# Mutating an antibody Fv against a heavy-metal-associated domain

The target, a heavy-metal-associated domain protein from Bacillota: MGTITKQYTLEGLCCGNCAAKIKKDVSLLNGVRSADVNTDTALLSLEIDSGWNPDVLSGEITRIAAAHDEDIIVKEALA

The starting antibody Fv: VH: EVQLVESGGGLVQPGKSLKLSCEASGFTFDDDYEHWVRQAPGRGLESVAYIHYEGGKKKYADAVKGRFTVSRDNAKNLLFLQMNILKSEDTAMYYCAREESDVTYWGQGTMVTVSS VL: DIQMTQSPSSLPASLGDRVTINCQASQDIVYQVNWYQQKPGKAPKLLIYYAWQLVDGVPSRFSGSGSGRDSSFTISSLESEDIGSYYCQQGFIIFYTFGPGTKLEIK

The site was largely helical. One target helix presented Asn17, Cys18, Lys21, Lys24, Asp25 and Leu28, another helical stretch supplied Arg63, Ala67 and His68, and a loop carried Cys14 and Cys15. Antibody residues are labelled VH or VL, and residues without a chain label belong to the target. Numbering is sequential along each chain and follows no antibody scheme.

All structures and binding effects described here were computed, and none was measured. A script chose each mutation and applied it to the best design so far, the incumbent, against which the result was compared.

## CDR-L3, CDR-H1 and the VL framework

The first design, VL F92V, was predicted to bind worse than the starting Fv. VL Phe92, in CDR-L3, had rested against Arg63, Ile64 and Ala67 while its backbone hydrogen-bonded to His68. Valine is also hydrophobic but much shorter, so it may have covered too little of that surface in this setting. The variant had no reliable pose in which to check the idea, and the starting Fv remained the incumbent.

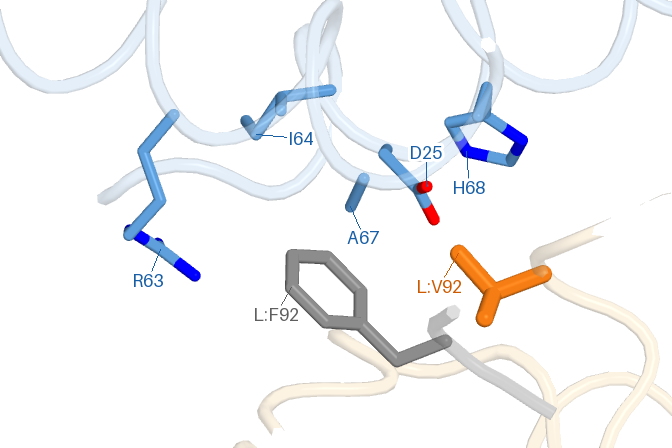
VL F92V near Asp25, Arg63, Ile64, Ala67 and His68, with the old side chain in gray, the new one in orange and target residues in blue. In every panel, a dashed line is a polar contact in that particular model; the discussion ignores those that don't recur across predictions.

With VH D32Y, predicted affinity fell sharply. The CDR-H1 aspartate had sat against Asn17 and formed a hydrogen bond with it. A carboxylate is a good partner for an asparagine amide, and the bulky tyrosine ring probably could not reproduce that pairing. The complex could not be modelled with confidence, and the aspartate stayed.

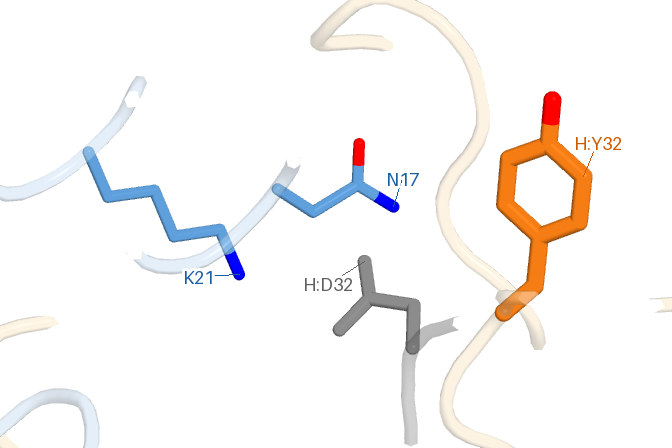
VH D32Y laid onto the earlier design's pose, with Asn17 and Lys21.

VL Y49E had a negative predicted effect and was dropped. This framework tyrosine had made no consistent contact with the target, and the glutamate variant gave no dependable pose, so the contacts did not explain the loss. One possibility is that the ring helped support the neighboring CDR-L2.

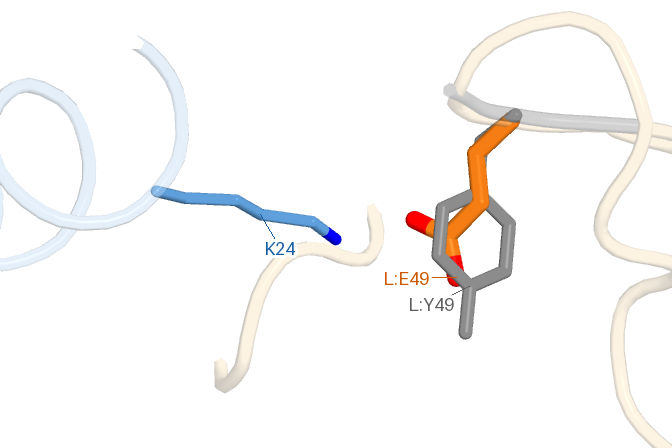
VL Y49E, shown with Lys24.

## Around Asp25 and His68

Predicted affinity rose greatly with VL Q32H. In CDR-L1, VL Gln32 had lain against Asp25 and hydrogen-bonded to it. Histidine kept both interactions and also reached His68, which VL Phe92 now leaned on as well. An imidazole combines hydrogen-bonding nitrogens with a flat face for packing, and that combination seemed to let one residue bridge the two helical parts of the site. This design became the incumbent.

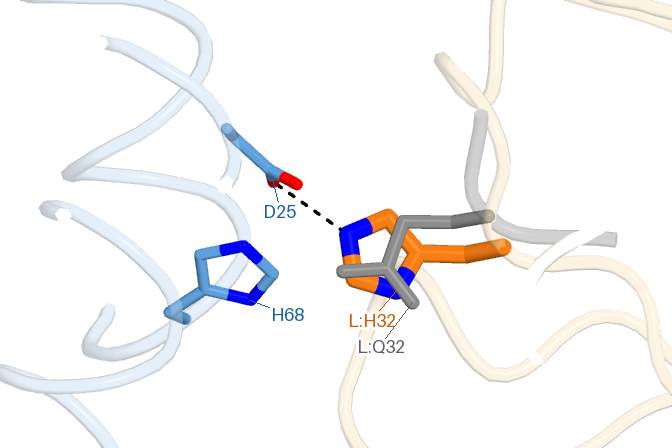
VL Q32H with Asp25 and His68.

The next design, VL F92Y, was expected to be a weaker binder. Tyrosine retained the contacts with Ala67 and His68, including the backbone hydrogen bond, but lost Ile64. Elsewhere, VL Asp28 gave up its salt bridge and backbone hydrogen bond to Arg63, and VL Tyr50 came away from Leu28. New contacts with Cys14, Asn17 and Lys21 apparently did not compensate. The added hydroxyl may have been awkward to fit beside a nonpolar patch, and phenylalanine was retained.

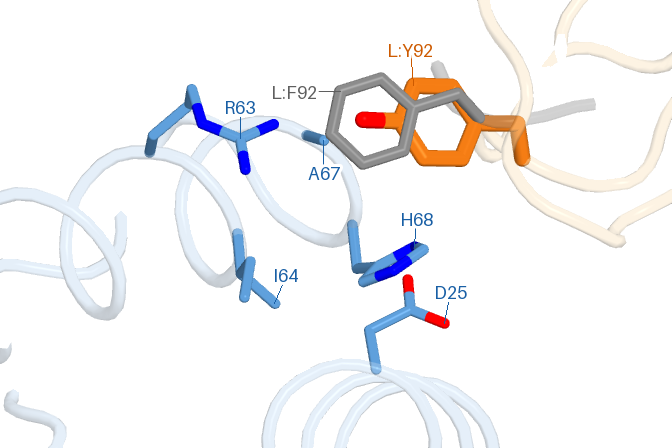
VL F92Y with Asp25, Arg63, Ile64, Ala67 and His68.

VL Y50W left predicted affinity essentially unchanged. VL Tyr50, in CDR-L2, had stretched across Lys24 and Leu28 and hydrogen-bonded to Asp25. Tryptophan covered the same lysine and leucine without that bond, while VL His32 lost its packing against His68. The broader ring may have made up the difference, since aromatic faces suit both leucine and the hydrocarbon stem of lysine. The incumbent stood.

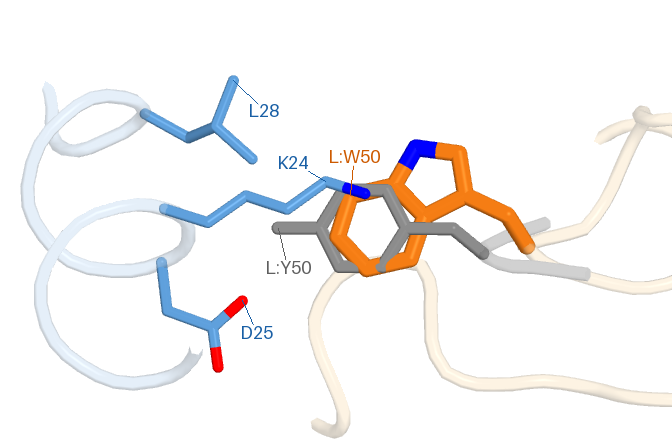
VL Y50W with Lys24, Asp25 and Leu28.

## VH at Asn17 and the cysteine loop

For VH D32E, predicted affinity was about the same, and the mutation was not carried forward. Glutamate touched Asn17 and hydrogen-bonded to it just as aspartate had. Set beside the tyrosine result, this suggested that the position favored a slender acidic side chain and had room for an extra methylene.

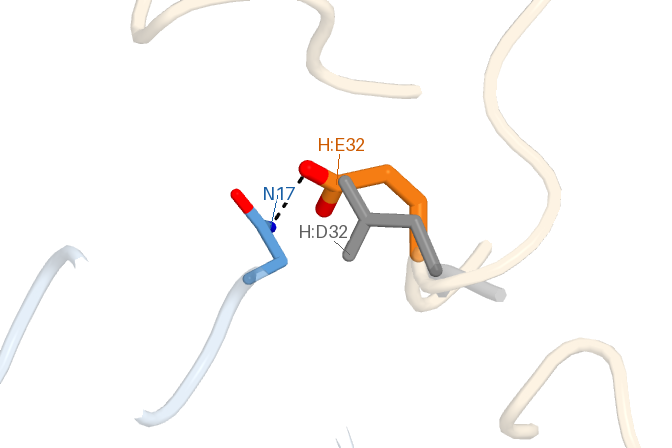
VH D32E with Asn17.

The predicted effect of VH H52F was positive. In CDR-H2, VH His52 had only grazed Cys15, whereas phenylalanine settled against both Cys14 and Cys15. VH Phe29 also picked up contacts with Gly16 and Asn17. Cysteine side chains are fairly hydrophobic and their sulfur interacts well with aromatic rings, so a larger, less polar ring was plausibly the better match. The incumbent now carried VL Q32H + VH H52F.

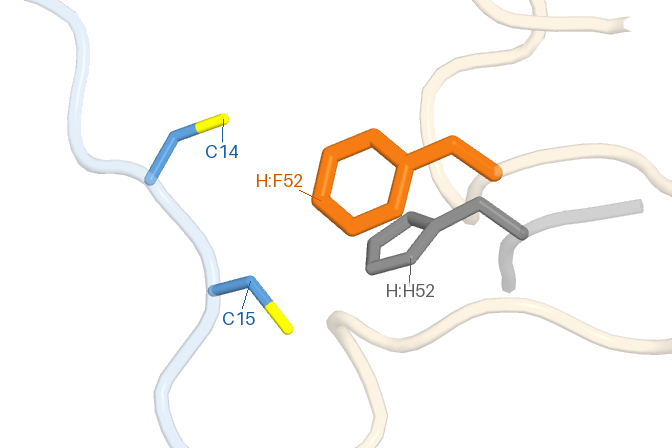
VH H52F with Cys14 and Cys15.

## VL from Lys21 to Arg63

VL G91T made no appreciable difference to predicted affinity. Both the glycine and the threonine at this CDR-L3 position only brushed Lys21. VL Val30 gained a contact with Asp25, while VL Phe92 lost its contact with Ile64. There appeared to be space for a small side chain but little for it to engage, and glycine was kept.

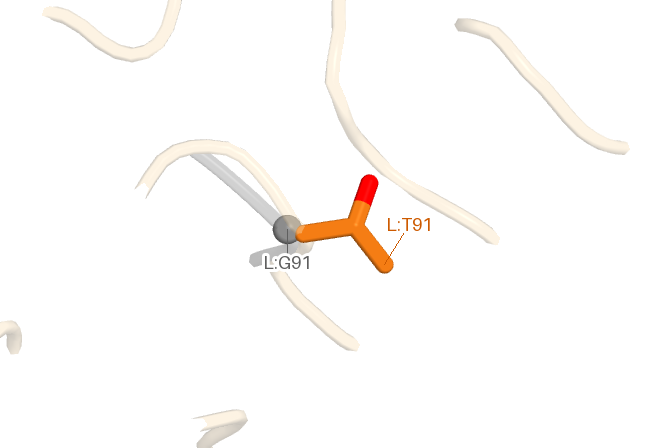
VL G91T, with no target residue close enough to be drawn.

Predicted affinity was lower with VL D28Y. The CDR-L1 aspartate had held Arg63 through a salt bridge, a backbone hydrogen bond and packing, although it also sat near the like-charged Glu60. Tyrosine removed that potential repulsion but kept only the packing, and VL Val30 again met Asp25. The attraction to the arginine seemed to be worth more than the cost of the nearby glutamate, so the aspartate remained.

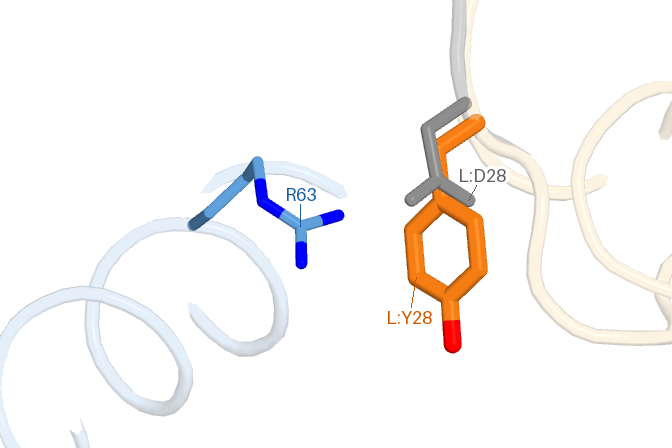
VL D28Y with Arg63.

## The Lys24 and Leu28 surface

VL Y50H was predicted to bind worse and was set aside. Where tyrosine had spanned Lys24 and Leu28 and bonded to Asp25, histidine scarcely reached Lys24. VL Tyr31 partly took over, contacting Lys24 and hydrogen-bonding to Asp25, but VH Phe29 lost touch with Gly16 and Asn17. Because tryptophan had been tolerated, the likely shortcoming was that the smaller, more polar ring covered too little of the helix.

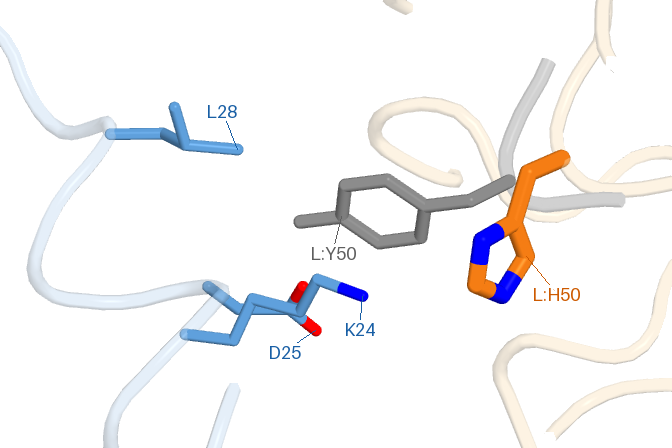
VL Y50H with Lys24, Asp25 and Leu28.

VL Y31P brought a steep fall in predicted affinity. The tyrosine had laid its side chain against Leu28, and no trustworthy pose emerged for the proline variant. Proline lacks the broad aromatic surface and also restricts the backbone, which could have distorted CDR-L1 right beside VL His32. The incumbent was unchanged.

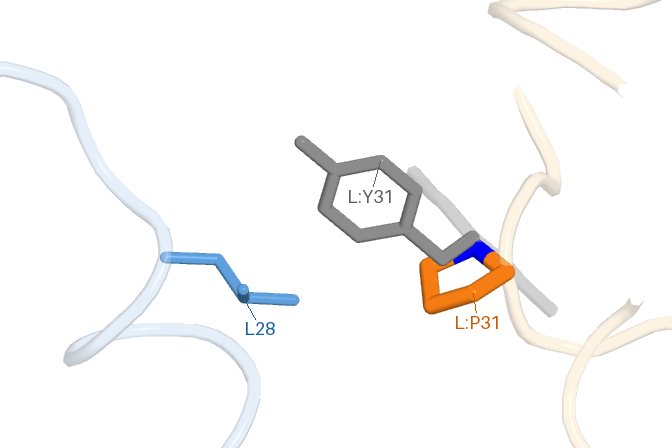
VL Y31P with Leu28.

## CDR-L3 and CDR-L1 at His68

VL F92V, now made on the VL Q32H + VH H52F background, was predicted to bind better. Valine gave up phenylalanine's contacts with Arg63 and Ile64 but stayed against Ala67 and His68 and kept the backbone hydrogen bond. The pose shifted: VH Tyr33 met Cys15, VH Glu99 hydrogen-bonded to Asn17, and VL Val30 reached Asp25. In exchange, VH Phe29 left Gly16 and Asn17, and VH Phe52 left Cys14.

The same mutation had lowered predicted affinity in the starting Fv, so its value depended on context. Perhaps VL His32 and VH Phe52 gave enough support for the Fv to spare the large ring and settle differently, though no design showed which of them permitted this. The triple mutant became the incumbent.

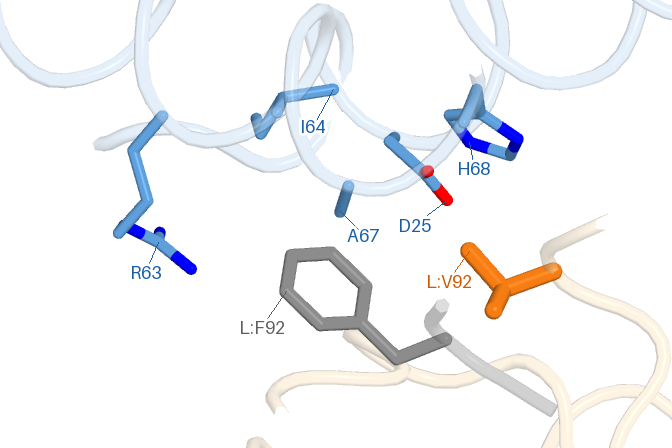
VL F92V on the VL Q32H + VH H52F background, with Asp25, Arg63, Ile64, Ala67 and His68.

With VL H32R, predicted affinity was much lower. By this stage VL His32 was nestled among Lys21, Asp25 and His68, hydrogen-bonding to the last two. Arginine touched the same residues and formed a salt bridge with Asp25, but the hydrogen bond to His68 disappeared. So did the contacts of VH Tyr33 with Cys15 and VL Trp52 with Leu28, along with the bond from VH Glu99 to Asn17.

VH Lys57 gained salt bridges with Asp69 and Asp71, and VH Phe52 regained Cys14, yet these did not rescue the prediction. A long, positively charged side chain beside Lys21 may have fitted poorly where a compact ring had served. Histidine stayed.

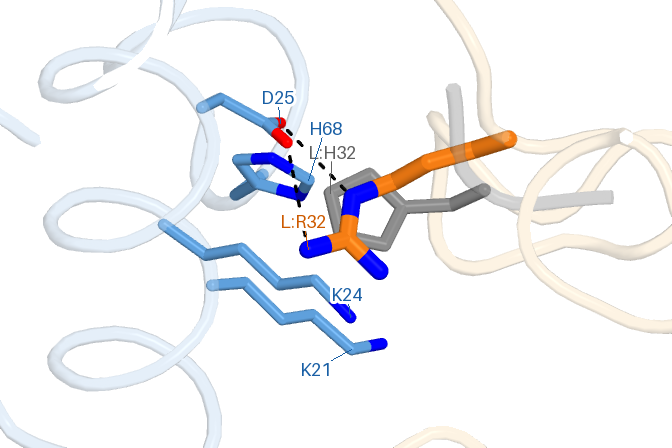
VL H32R with Lys21, Lys24, Asp25 and His68.

## CDR-L1 and CDR-L2 at Leu28

The VL Y31D design was expected to be a far weaker binder and was discarded. It replaced the ring that had rested on Leu28 with a short carboxylate, and its pose could not be established. Aspartate is a poor partner for leucine and may also have been repelled by Asp25. Together with the proline result, this pointed to a need for the tyrosine's packing surface.

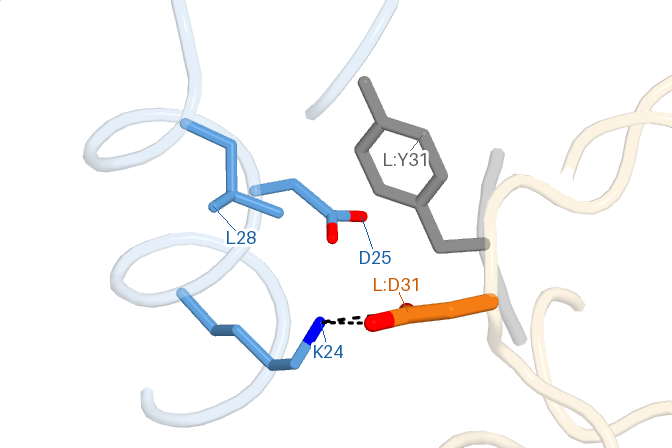
VL Y31D with Lys24, Asp25 and Leu28.

VL Y50L had a strongly negative predicted effect. In the incumbent, VL Tyr50 lay over Lys24 and Leu28 and hydrogen-bonded both to Asp25 and to the backbone at Lys24 and Asp25. The leucine variant yielded no convincing pose. Its side chain is hydrophobic but has neither a flat face nor a polar group. Since tryptophan had held its own without the Asp25 bond and histidine had not, a large aromatic surface seemed the main requirement. Tyrosine was kept.

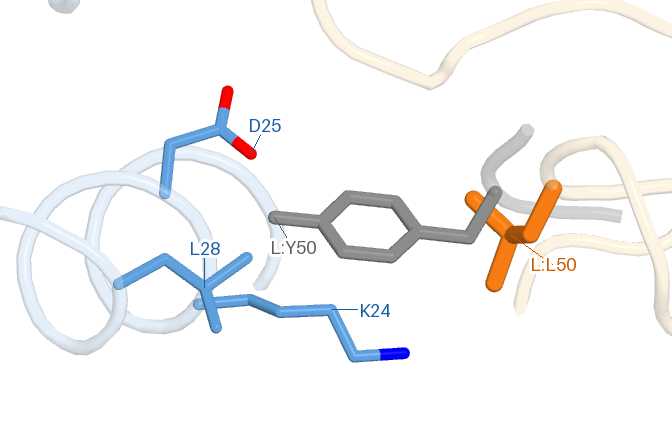
VL Y50L with Lys24, Asp25 and Leu28.

## What the target wants from a binder

The best design carried VL Q32H + VH H52F + VL F92V. Its predicted affinity was far higher than that of the starting Fv, and its interface was modelled with confidence.

The final sequence: VH: EVQLVESGGGLVQPGKSLKLSCEASGFTFDDDYEHWVRQAPGRGLESVAYIFYEGGKKKYADAVKGRFTVSRDNAKNLLFLQMNILKSEDTAMYYCAREESDVTYWGQGTMVTVSS VL: DIQMTQSPSSLPASLGDRVTINCQASQDIVYHVNWYQQKPGKAPKLLIYYAWQLVDGVPSRFSGSGSGRDSSFTISSLESEDIGSYYCQQGVIIFYTFGPGTKLEIK

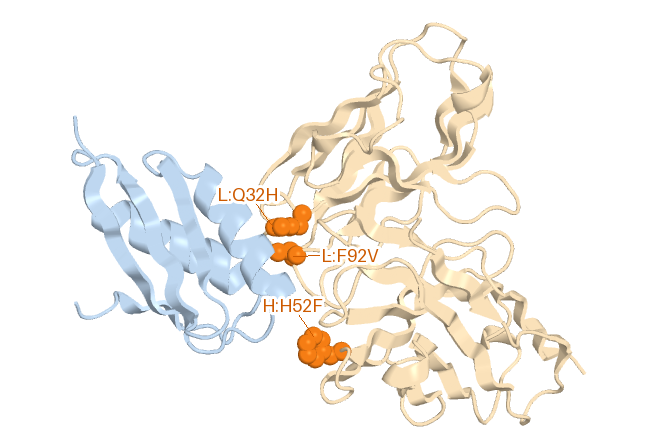
The whole final complex, with the target in pale blue, the binder in pale orange and the side chains that differ from the start as orange spheres.

The predictions favored a compact, hydrogen-bonding ring at VL 32, where histidine linked Asp25 to His68. They favored large aromatics over the Lys24 and Leu28 surface: tyrosine at VL 31, and tyrosine or tryptophan at VL 50. The cysteine loop was better served by a nonpolar ring at VH 52. Against Ala67 and His68, the small hydrophobic valine was preferred at VL 92, but only with the other two mutations in place.

Acidic residues supplied the polar anchors, with aspartate or glutamate at VH 32 for Asn17 and aspartate at VL 28 for Arg63. VH Glu99 and VH Asp102 formed salt bridges with Lys21 and Lys24 in the final model, although neither was tested by mutation.

The predictions argued against tyrosine at VH 32, VL 28 or VL 92, proline or aspartate at VL 31, histidine or leucine at VL 50, and glutamate in the framework at VL 49. They also disfavored arginine at VL 32 despite its salt bridge, suggesting that the way a side chain fitted among all its neighbors counted for more than a matching charge.